Researcher: The surface this nanobody covers is a patch of strands and flanking loops on an S-protein homolog from Sesamum.

Target sequence: MRKYEVHVVNNLPERSPSLFVHCASKDQELINSTLSVHADYNWHFTMKFGATTIFFCRFWWGSKDKSFEVFNSKISYLCDWDGEIKDGICAWSVQEDGFYFANQIQPRGLRKMYGWT

Starting nanobody: QVQLVESGGGLVQAGGSLRLSCAASGSISRILDSGWYRQAPGKQRELVAAIIRSGSTYYADSVKGRFTISRDNAKNTVYLQMNSLKPGDTAVYYCNLDEIYGNKLPEYWGQGTQVTVSS

Modelled complex:
Amino acid sequence: MRKYEVHVVNNLPERSPSLFVHCASKDQELINSTLSVHADYNWHFTMKFGATTIFFCRFWWGSKDKSFEVFNSKISYLCDWDGEIKDGICAWSVQEDGFYFANQIQPRGLRKMYGWT
Amino acid sequence: QVQLVESGGGLVQAGGSLRLSCAASGSISRILDSGWYRQAPGKQRELVAAIIRSGSTYYADSVKGRFTISRDNAKNTVYLQMNSLKPGDTAVYYCNLDEIYGNKLPEYWGQGTQVTVSS
């Protein structure tokens, strides 16, 4: 079994429109509200070998939006997994020009994965 | 296969009101998010309003207090009530929705309905 935690962090400018986030899977409803600037919405789960777990999020910010899988089998390989005692960390930073990913909560060298639509 | 059909568009004087409807037809498993978007000639499509599965709503700043999104789950229909219309609201209005289907999230778009606001 592999353990993961997914983080969605609002790193938008403080004087900007509210960020509204809806995350879900086929079986589970997660955040469905505004997310305050600098807030870290996160959840933990355990995934059996061979299982497919997908979490979707949609983000609305002013007149912009974006929808994507914040966790899937490809993303799981990017998370910080050492195979010993640590959960895989899948951290998303929502920024003015798009969505950045890192395998740690306070990262250096974030990777931009998506832009706004 | 899901098809979305918008209706209720038209020509209206500034300060007037219109109500748009978006009816979903075909086989639908489970709607996750629905929204209204608009596109004026030569501009990018922009969000107007969204409503999620729980019923929570989000609005673009330019329409807050004037537009209201709502949903009738029995009819699989999403509405946009547009009040205090301005010439700047002139655009083609599109509805969209996301459907959870197995481990996939297909997205559907309507063909659009024209809204024209005259001075």
């Amino acid at each position: 079994m592999r353990k993961y935690e997914v983080h969605v962090v609002n790193n938008l400018p403080e004087r900007s429109p509210s960020l509204f986030v809806h995350c879900a899977s086929k079986d589970q409803e997660l955040i469905n509200s505004t997310l305050s600037v600098h807030a870290d919405y996160n959840w933990h789960f355990t995934m059996k070998f061979g299982a497919t777990t997908i979490f979707f999020c949609r983000f609305w910010w002013g007149s912009k939006d974006k929808s994507f899988e914040v966790f899937n089998s490809k993303i799981s390989y990017l998370c910080d997994w050492d195979g010993e005692i640590k959960d895989g960390i899948c951290a998303w930073s929502v920024q003015e020009d798009g969505f950045y990913f890192a395998n740690q909560i306070q990262p250096r060298g974030l990777r931009k994965m998506y832009g706004w639509t | 296969q899901v098809q979305l059909v918008e209706s209720g568009g038209g020509l209206v004087q500034a300060g007037g009101s219109l109500r748009l409807s978006c009816a979903a037809s075909g086989s639908i498993s489970r709607i996750l998010d629905s929204g209204w978007y608009r596109q004026a000639p030569g501009k990018q499509r922009e969000l107007v309003a969204a409503i999620i599965r729980s019923g929570s709503t989000y609005y673009a700043d330019s329409v807050k207090g004037r537009f209201t999104i709502s949903r009738d789950n029995a009819k699989n229909t999403v509405y946009l009530q547009m009040n205090s219309l301005k010439p700047g609201d002139t655009a083609v209005y599109y509805c969209n929705l996301d459907e959870i289907y197995g481990n996939k999230l297909p997205e559907y778009w309507g063909q659009g309905t024209q809204v024209t606001v005259s001075s």

Modeller: Numbering each chain sequentially, the target's strands present aromatic Phe20, His22, Phe56 and Trp60 alongside charged Arg58, and a loop supplies Lys26 and Glu29. All structures and outcomes here come from computational prediction, not measurement.

Researcher: The first trial puts lysine in place of Arg30 in CDR1, with asparagine in place of Arg53 and glycine in place of Tyr58 in CDR2. What happens?

Modeller: Predicted affinity is far lower. Position 30 loses its backbone hydrogen bond to target Lys26, and position 53's salt bridge to Glu29 becomes a hydrogen bond. Glycine cannot cover Phe20 and Trp60 as tyrosine does. Any of these losses could matter.

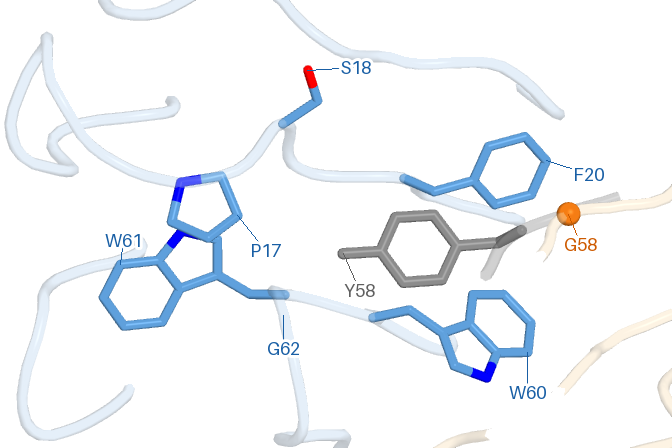
Glycine in place of Tyr58 near target Phe20 and Trp60, with the old side chain gray, the new residue orange and the target blue. These views use one predicted model apiece and draw its polar contacts as dashes; the description keeps to bonds found in a majority of the models.

Researcher: What about asparagine in place of Asp33 in CDR1, with leucine in place of Lys104 and glutamate in place of Leu105 in CDR3?

Modeller: The nanobody is much less likely to bind, by the model, and has no reliable placement. Asp33 ordinarily hydrogen-bonds to target His22 and Leu105 rests against Phe56, while Lys104 contributes little contact. A charge beside that ring may be costly, but the cause is unresolved.

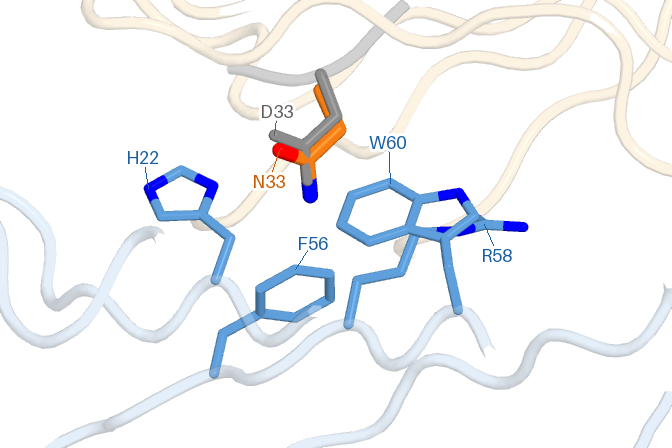
Asparagine in place of Asp33, with target His22, Arg58 and Trp60.

Researcher: And valine in place of Leu105 alone?

Modeller: Predicted affinity is about the same. Both side chains lie against target Phe56, so a smaller hydrophobic group seems sufficient.

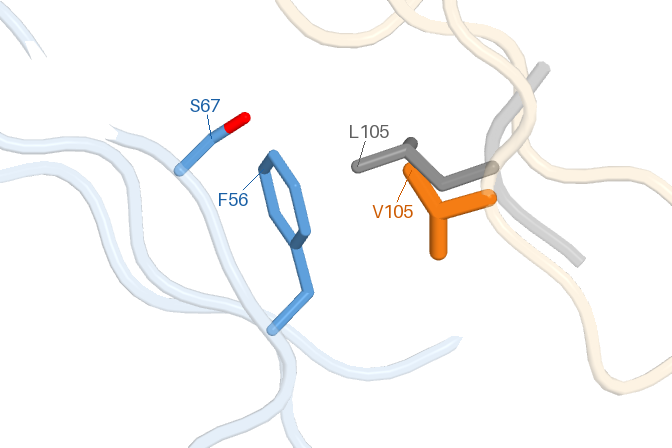
Valine in place of Leu105, with target Phe56 and Ser67.

Researcher: Tryptophan in place of Asn96, at the base of CDR3?

Modeller: The modelled interface holds level. Asparagine only grazes target Arg58, whereas tryptophan packs against it and Trp60. The binder's Tyr37 and Tyr58 lose hydrogen bonds, perhaps cancelling the gain. The starting sequence remains the working design.

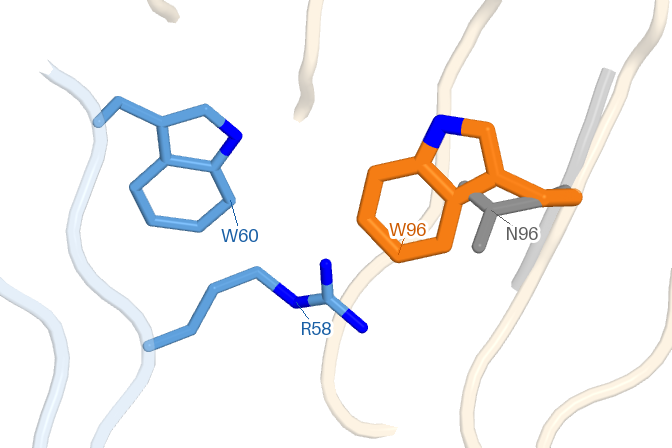
Tryptophan in place of Asn96, with target Arg58 and Trp60.

Researcher: Glutamine in place of Glu99, also in CDR3?

Modeller: The modelled interaction gets stronger, making this the working design. Neither residue has a lasting target contact, so the effect is probably indirect. With the negative charge gone, the binder's Asn96 and Asp33 both engage target Arg58.

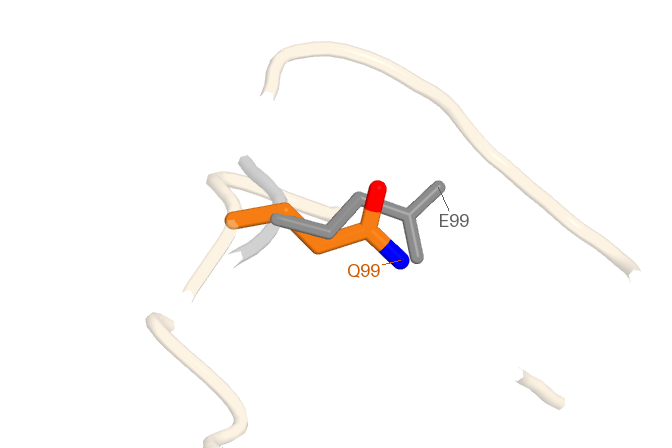
Glutamine in place of Glu99, with no target residue close enough to draw.

Researcher: Next come phenylalanine in place of Ile52 and leucine in place of Tyr58 in CDR2, plus leucine in place of Asp98 in CDR3.

Modeller: That design is predicted to bind worse. Phe52 loses isoleucine's contact with target Asn32. Leu58 still covers Phe20 and Trp60 but cannot make tyrosine's hydrogen bonds to the target backbone. Leu98 packs against Arg58, whose salt bridge passes from the binder's Asp98 to Asp33.

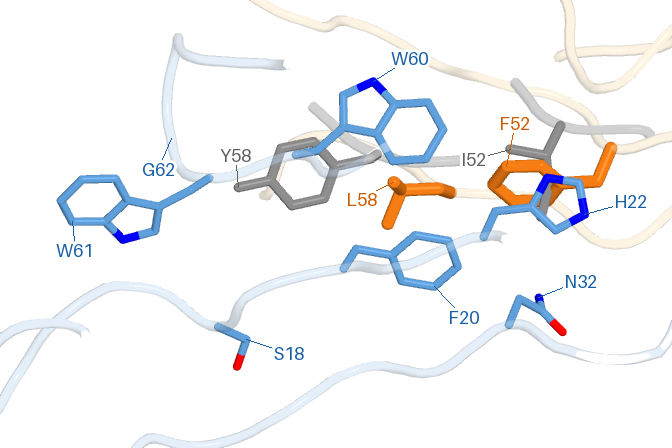
Phenylalanine in place of Ile52 and leucine in place of Tyr58, with target Phe20, His22, Asn32 and Trp60.

Researcher: How about leucine in place of Asp33, phenylalanine in place of Ile52, and aspartate in place of Glu107 in CDR3?

Modeller: The modelled interface deteriorates sharply, leaving no trustworthy pose. Leucine cannot supply Asp33's hydrogen bond to target His22, a ring may crowd Ile52's site, and aspartate shortens the side chain that pairs with Arg58. These possibilities cannot be separated.

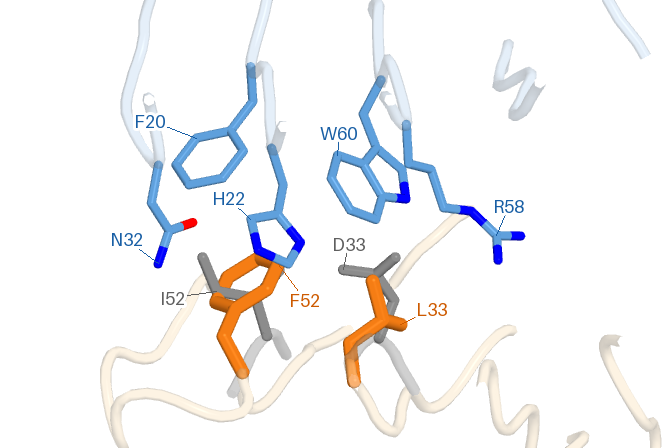
Phenylalanine in place of Ile52 and leucine in place of Asp33, with target Phe20, His22, Arg58 and Trp60.

Researcher: Tyrosine in place of Arg53, together with leucine in place of Tyr58?

Modeller: Predicted affinity is lower. Arg53 only brushes target Glu29 in the working design; tyrosine packs against it but offers no complementary charge. Leu58 again gives up hydrogen bonds, and framework Leu47 loses contact with target Ser63.

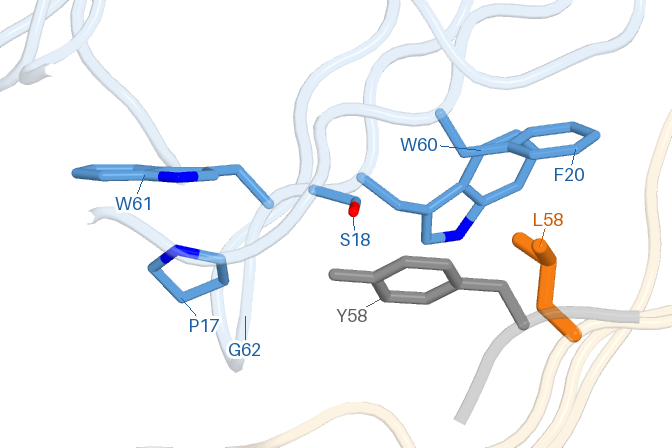
Leucine in place of Tyr58, with target Ser18, Phe20, Trp60 and Gly62.

Researcher: Now asparagine in place of Arg30, leucine in place of Tyr58 and leucine in place of Asp98?

Modeller: The modelled interface improves, and all three substitutions enter the working design. Asn30 keeps the hydrogen bond to target Lys26's backbone, Leu58 covers Phe20 and Trp60, and Leu98 packs against Arg58, which forms a salt bridge with the binder's Asp33. Both leucines also appear in the weaker design containing Phe52, suggesting that Asn30 helps, Phe52 hurts, or both.

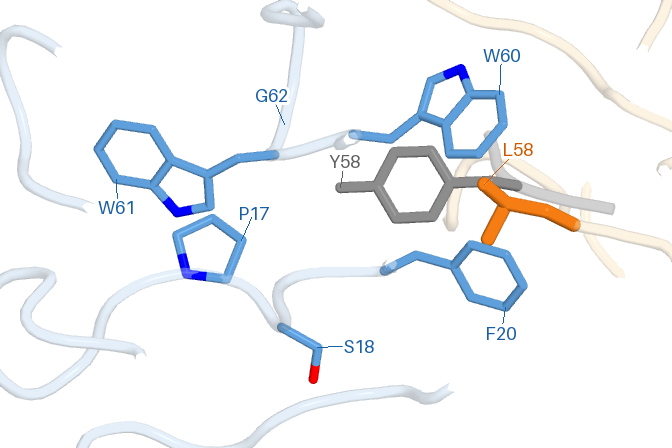
Leucine in place of Tyr58, with target Phe20, Trp60 and Gly62.

Researcher: Within CDR3, what of isoleucine in place of Leu98, arginine in place of Asn103 and valine in place of Leu105?

Modeller: Predicted binding is essentially unchanged, so the working design stands. Ile98 adds contact with target Phe56, Arg103 moves from Ile54 to Thr52, and Val105 stays on Phe56 while trading Ser67 and Phe68 for Glu69. This region seems to accept some repacking.

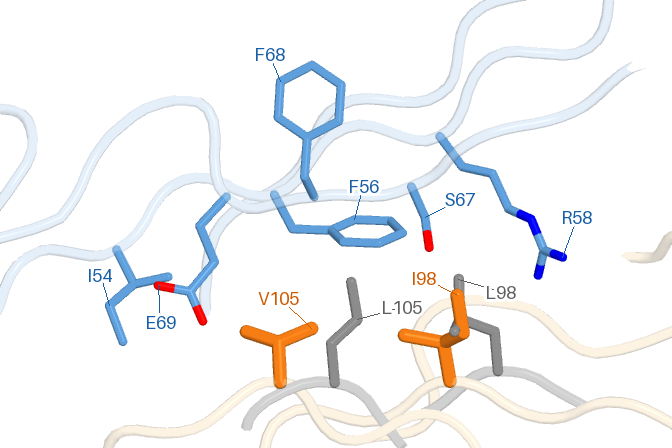
Valine in place of Leu105 and isoleucine in place of Leu98, with target Phe56, Arg58 and Glu69.

Researcher: Tyrosine in place of Asp33, tyrosine in place of Leu98, and valine in place of Ile100 in CDR3?

Modeller: The modelled interaction gets much weaker. Tyr33 hydrogen-bonds to target Arg58 and Ser67, but the salt bridge and Trp60 contact disappear. Tyr98 shifts from Arg58 to Phe56 and Ser67, while Val100 no longer reaches Phe56. The new aromatic contacts apparently cannot offset the losses.

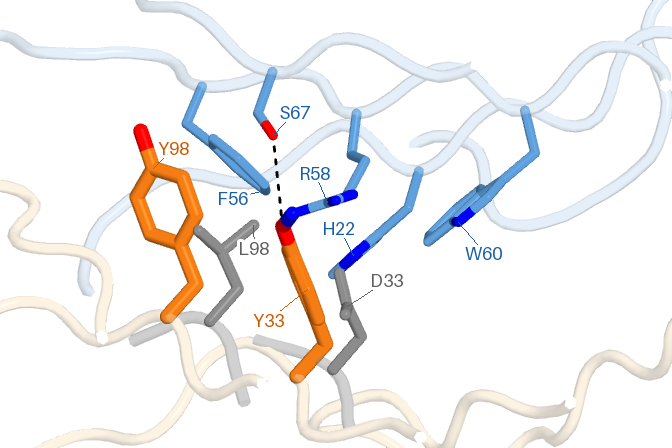
Tyrosine in place of both Asp33 and Leu98, with target Phe56, Arg58, Trp60 and Ser67.

Researcher: Glutamate in place of Asn30 and tryptophan in place of Leu32 in CDR1, with methionine in place of Ala50 in CDR2?

Modeller: This combination is predicted to bind far worse. Glu30 loses the hydrogen bond to target Lys26. Trp32 spreads from His22 onto Cys23, Ala24 and Phe56, and Met50 presses against Trp60, which alanine scarcely reaches. The added bulk may displace neighbours, since the binder's Arg53 and Ile100 also lose contacts.

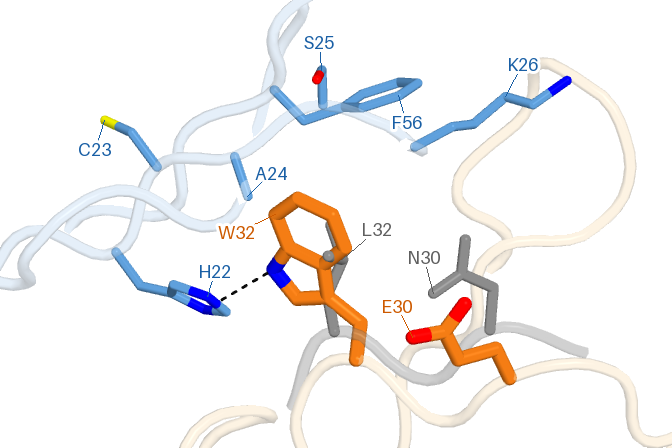
Tryptophan in place of Leu32 and glutamate in place of Asn30, with target His22, Ala24, Lys26 and Phe56.

Researcher: Tyrosine in place of Ile52 and valine in place of Asn96?

Modeller: By the model, binding is much less likely, with no dependable pose. Tyrosine may be too large for isoleucine's spot against target His22 and Asn32, and valine cannot reproduce Asn96's hydrogen bond to Arg58.

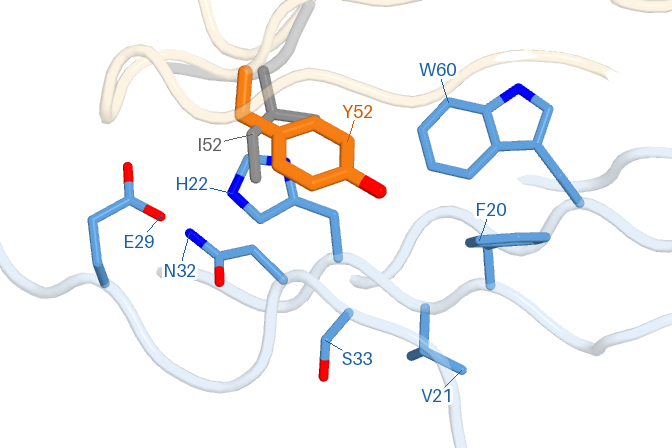
Tyrosine in place of Ile52, with target Phe20, His22 and Asn32.

Researcher: Tyrosine in place of Asn30, lysine in place of Arg53 and glutamine in place of Leu98?

Modeller: The modelled interface deteriorates. Tyr30 switches its hydrogen bond from target Lys26 to Glu29, and Gln98 leaves Arg58 for Ser67. Arg53 by now pairs with Glu29 and hydrogen-bonds to the backbone of Ser25, Lys26 and Gln28. Lysine makes none of these bonds, suggesting that arginine's branched tip offers more than charge.

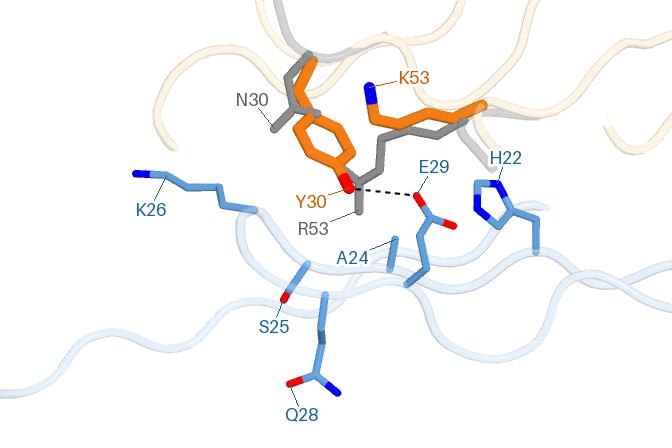
Lysine in place of Arg53 and tyrosine in place of Asn30, with target Ser25, Lys26, Gln28 and Glu29.

Researcher: Phenylalanine in place of Ile100?

Modeller: Predicted affinity hardly moves, and isoleucine stays. The ring keeps target Lys26 and exchanges Phe56 for Ser25 and Ile54, seemingly an even trade.

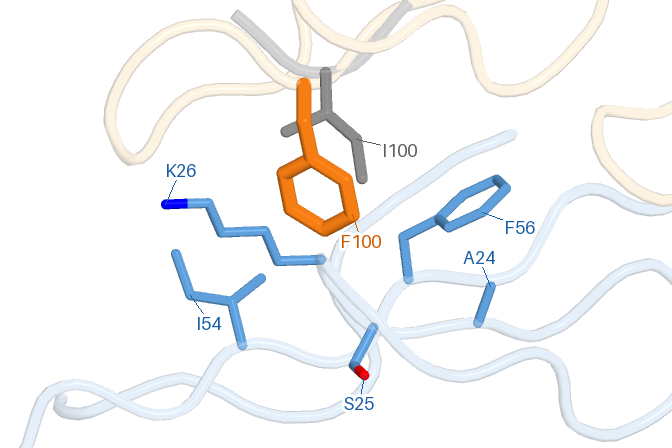
Phenylalanine in place of Ile100, with target Ser25, Lys26, Ile54 and Phe56.

Researcher: Threonine in place of Ala50 and arginine in place of Ser56, both in CDR2?

Modeller: Predicted affinity is higher, and both join the working design. Threonine packs against target Trp60. Where serine merely skims Asn32, arginine hydrogen-bonds to its backbone and lies along Ser33. Both seem to fill underused space, though their separate contributions are unknown.

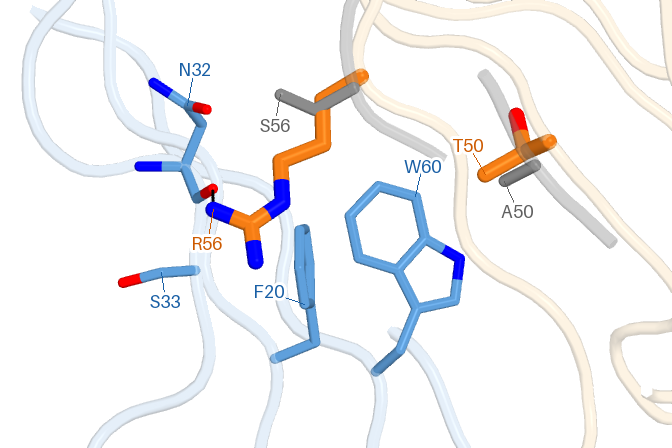
Arginine in place of Ser56 and threonine in place of Ala50, with target Asn32, Ser33 and Trp60.

Researcher: Which design is best overall?

Modeller: That last one, which carries Asn30, Thr50, Arg56, Leu58, Leu98 and Gln99. It has a confidently modelled interface and is predicted to bind far better than the start.

Final nanobody: QVQLVESGGGLVQAGGSLRLSCAASGSISNILDSGWYRQAPGKQRELVATIIRSGRTLYADSVKGRFTISRDNAKNTVYLQMNSLKPGDTAVYYCNLLQIYGNKLPEYWGQGTQVTVSS

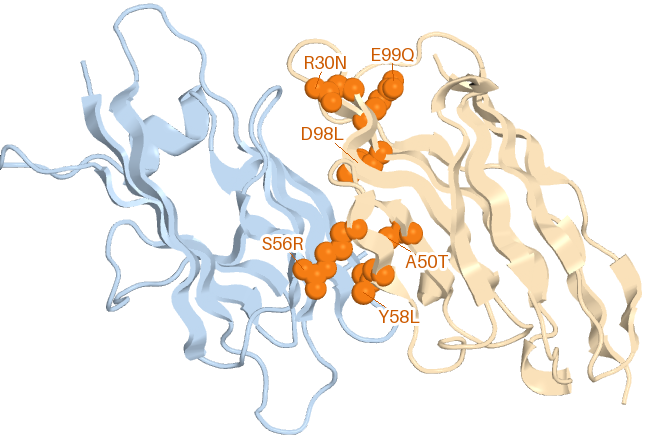
The whole final complex, with the target pale blue, the binder pale orange and the substituted side chains as orange spheres.

Researcher: What does this target want from a binder?

Modeller: The predictions favor Asp33, Glu107, Asn96 and framework Tyr37 as charged and polar partners around target Arg58, with neutral glutamine at binder position 99. The target's aromatic residues suit modest side chains: Leu32 and Ile52 by His22, Thr50 and Leu58 on Trp60, and leucine or valine at 105 on Phe56. Positions 98 and 100 tolerate some hydrophobic variation. Exposed target backbone suits hydrogen-bond donors, namely Asn30, Arg56 and Arg53, which also pairs with Glu29.

The predictions argue against replacing Asp33 or Arg53, putting an aromatic ring at 52, or stripping position 58 to glycine. Those warnings are inferences, since each such substitution comes bundled with others.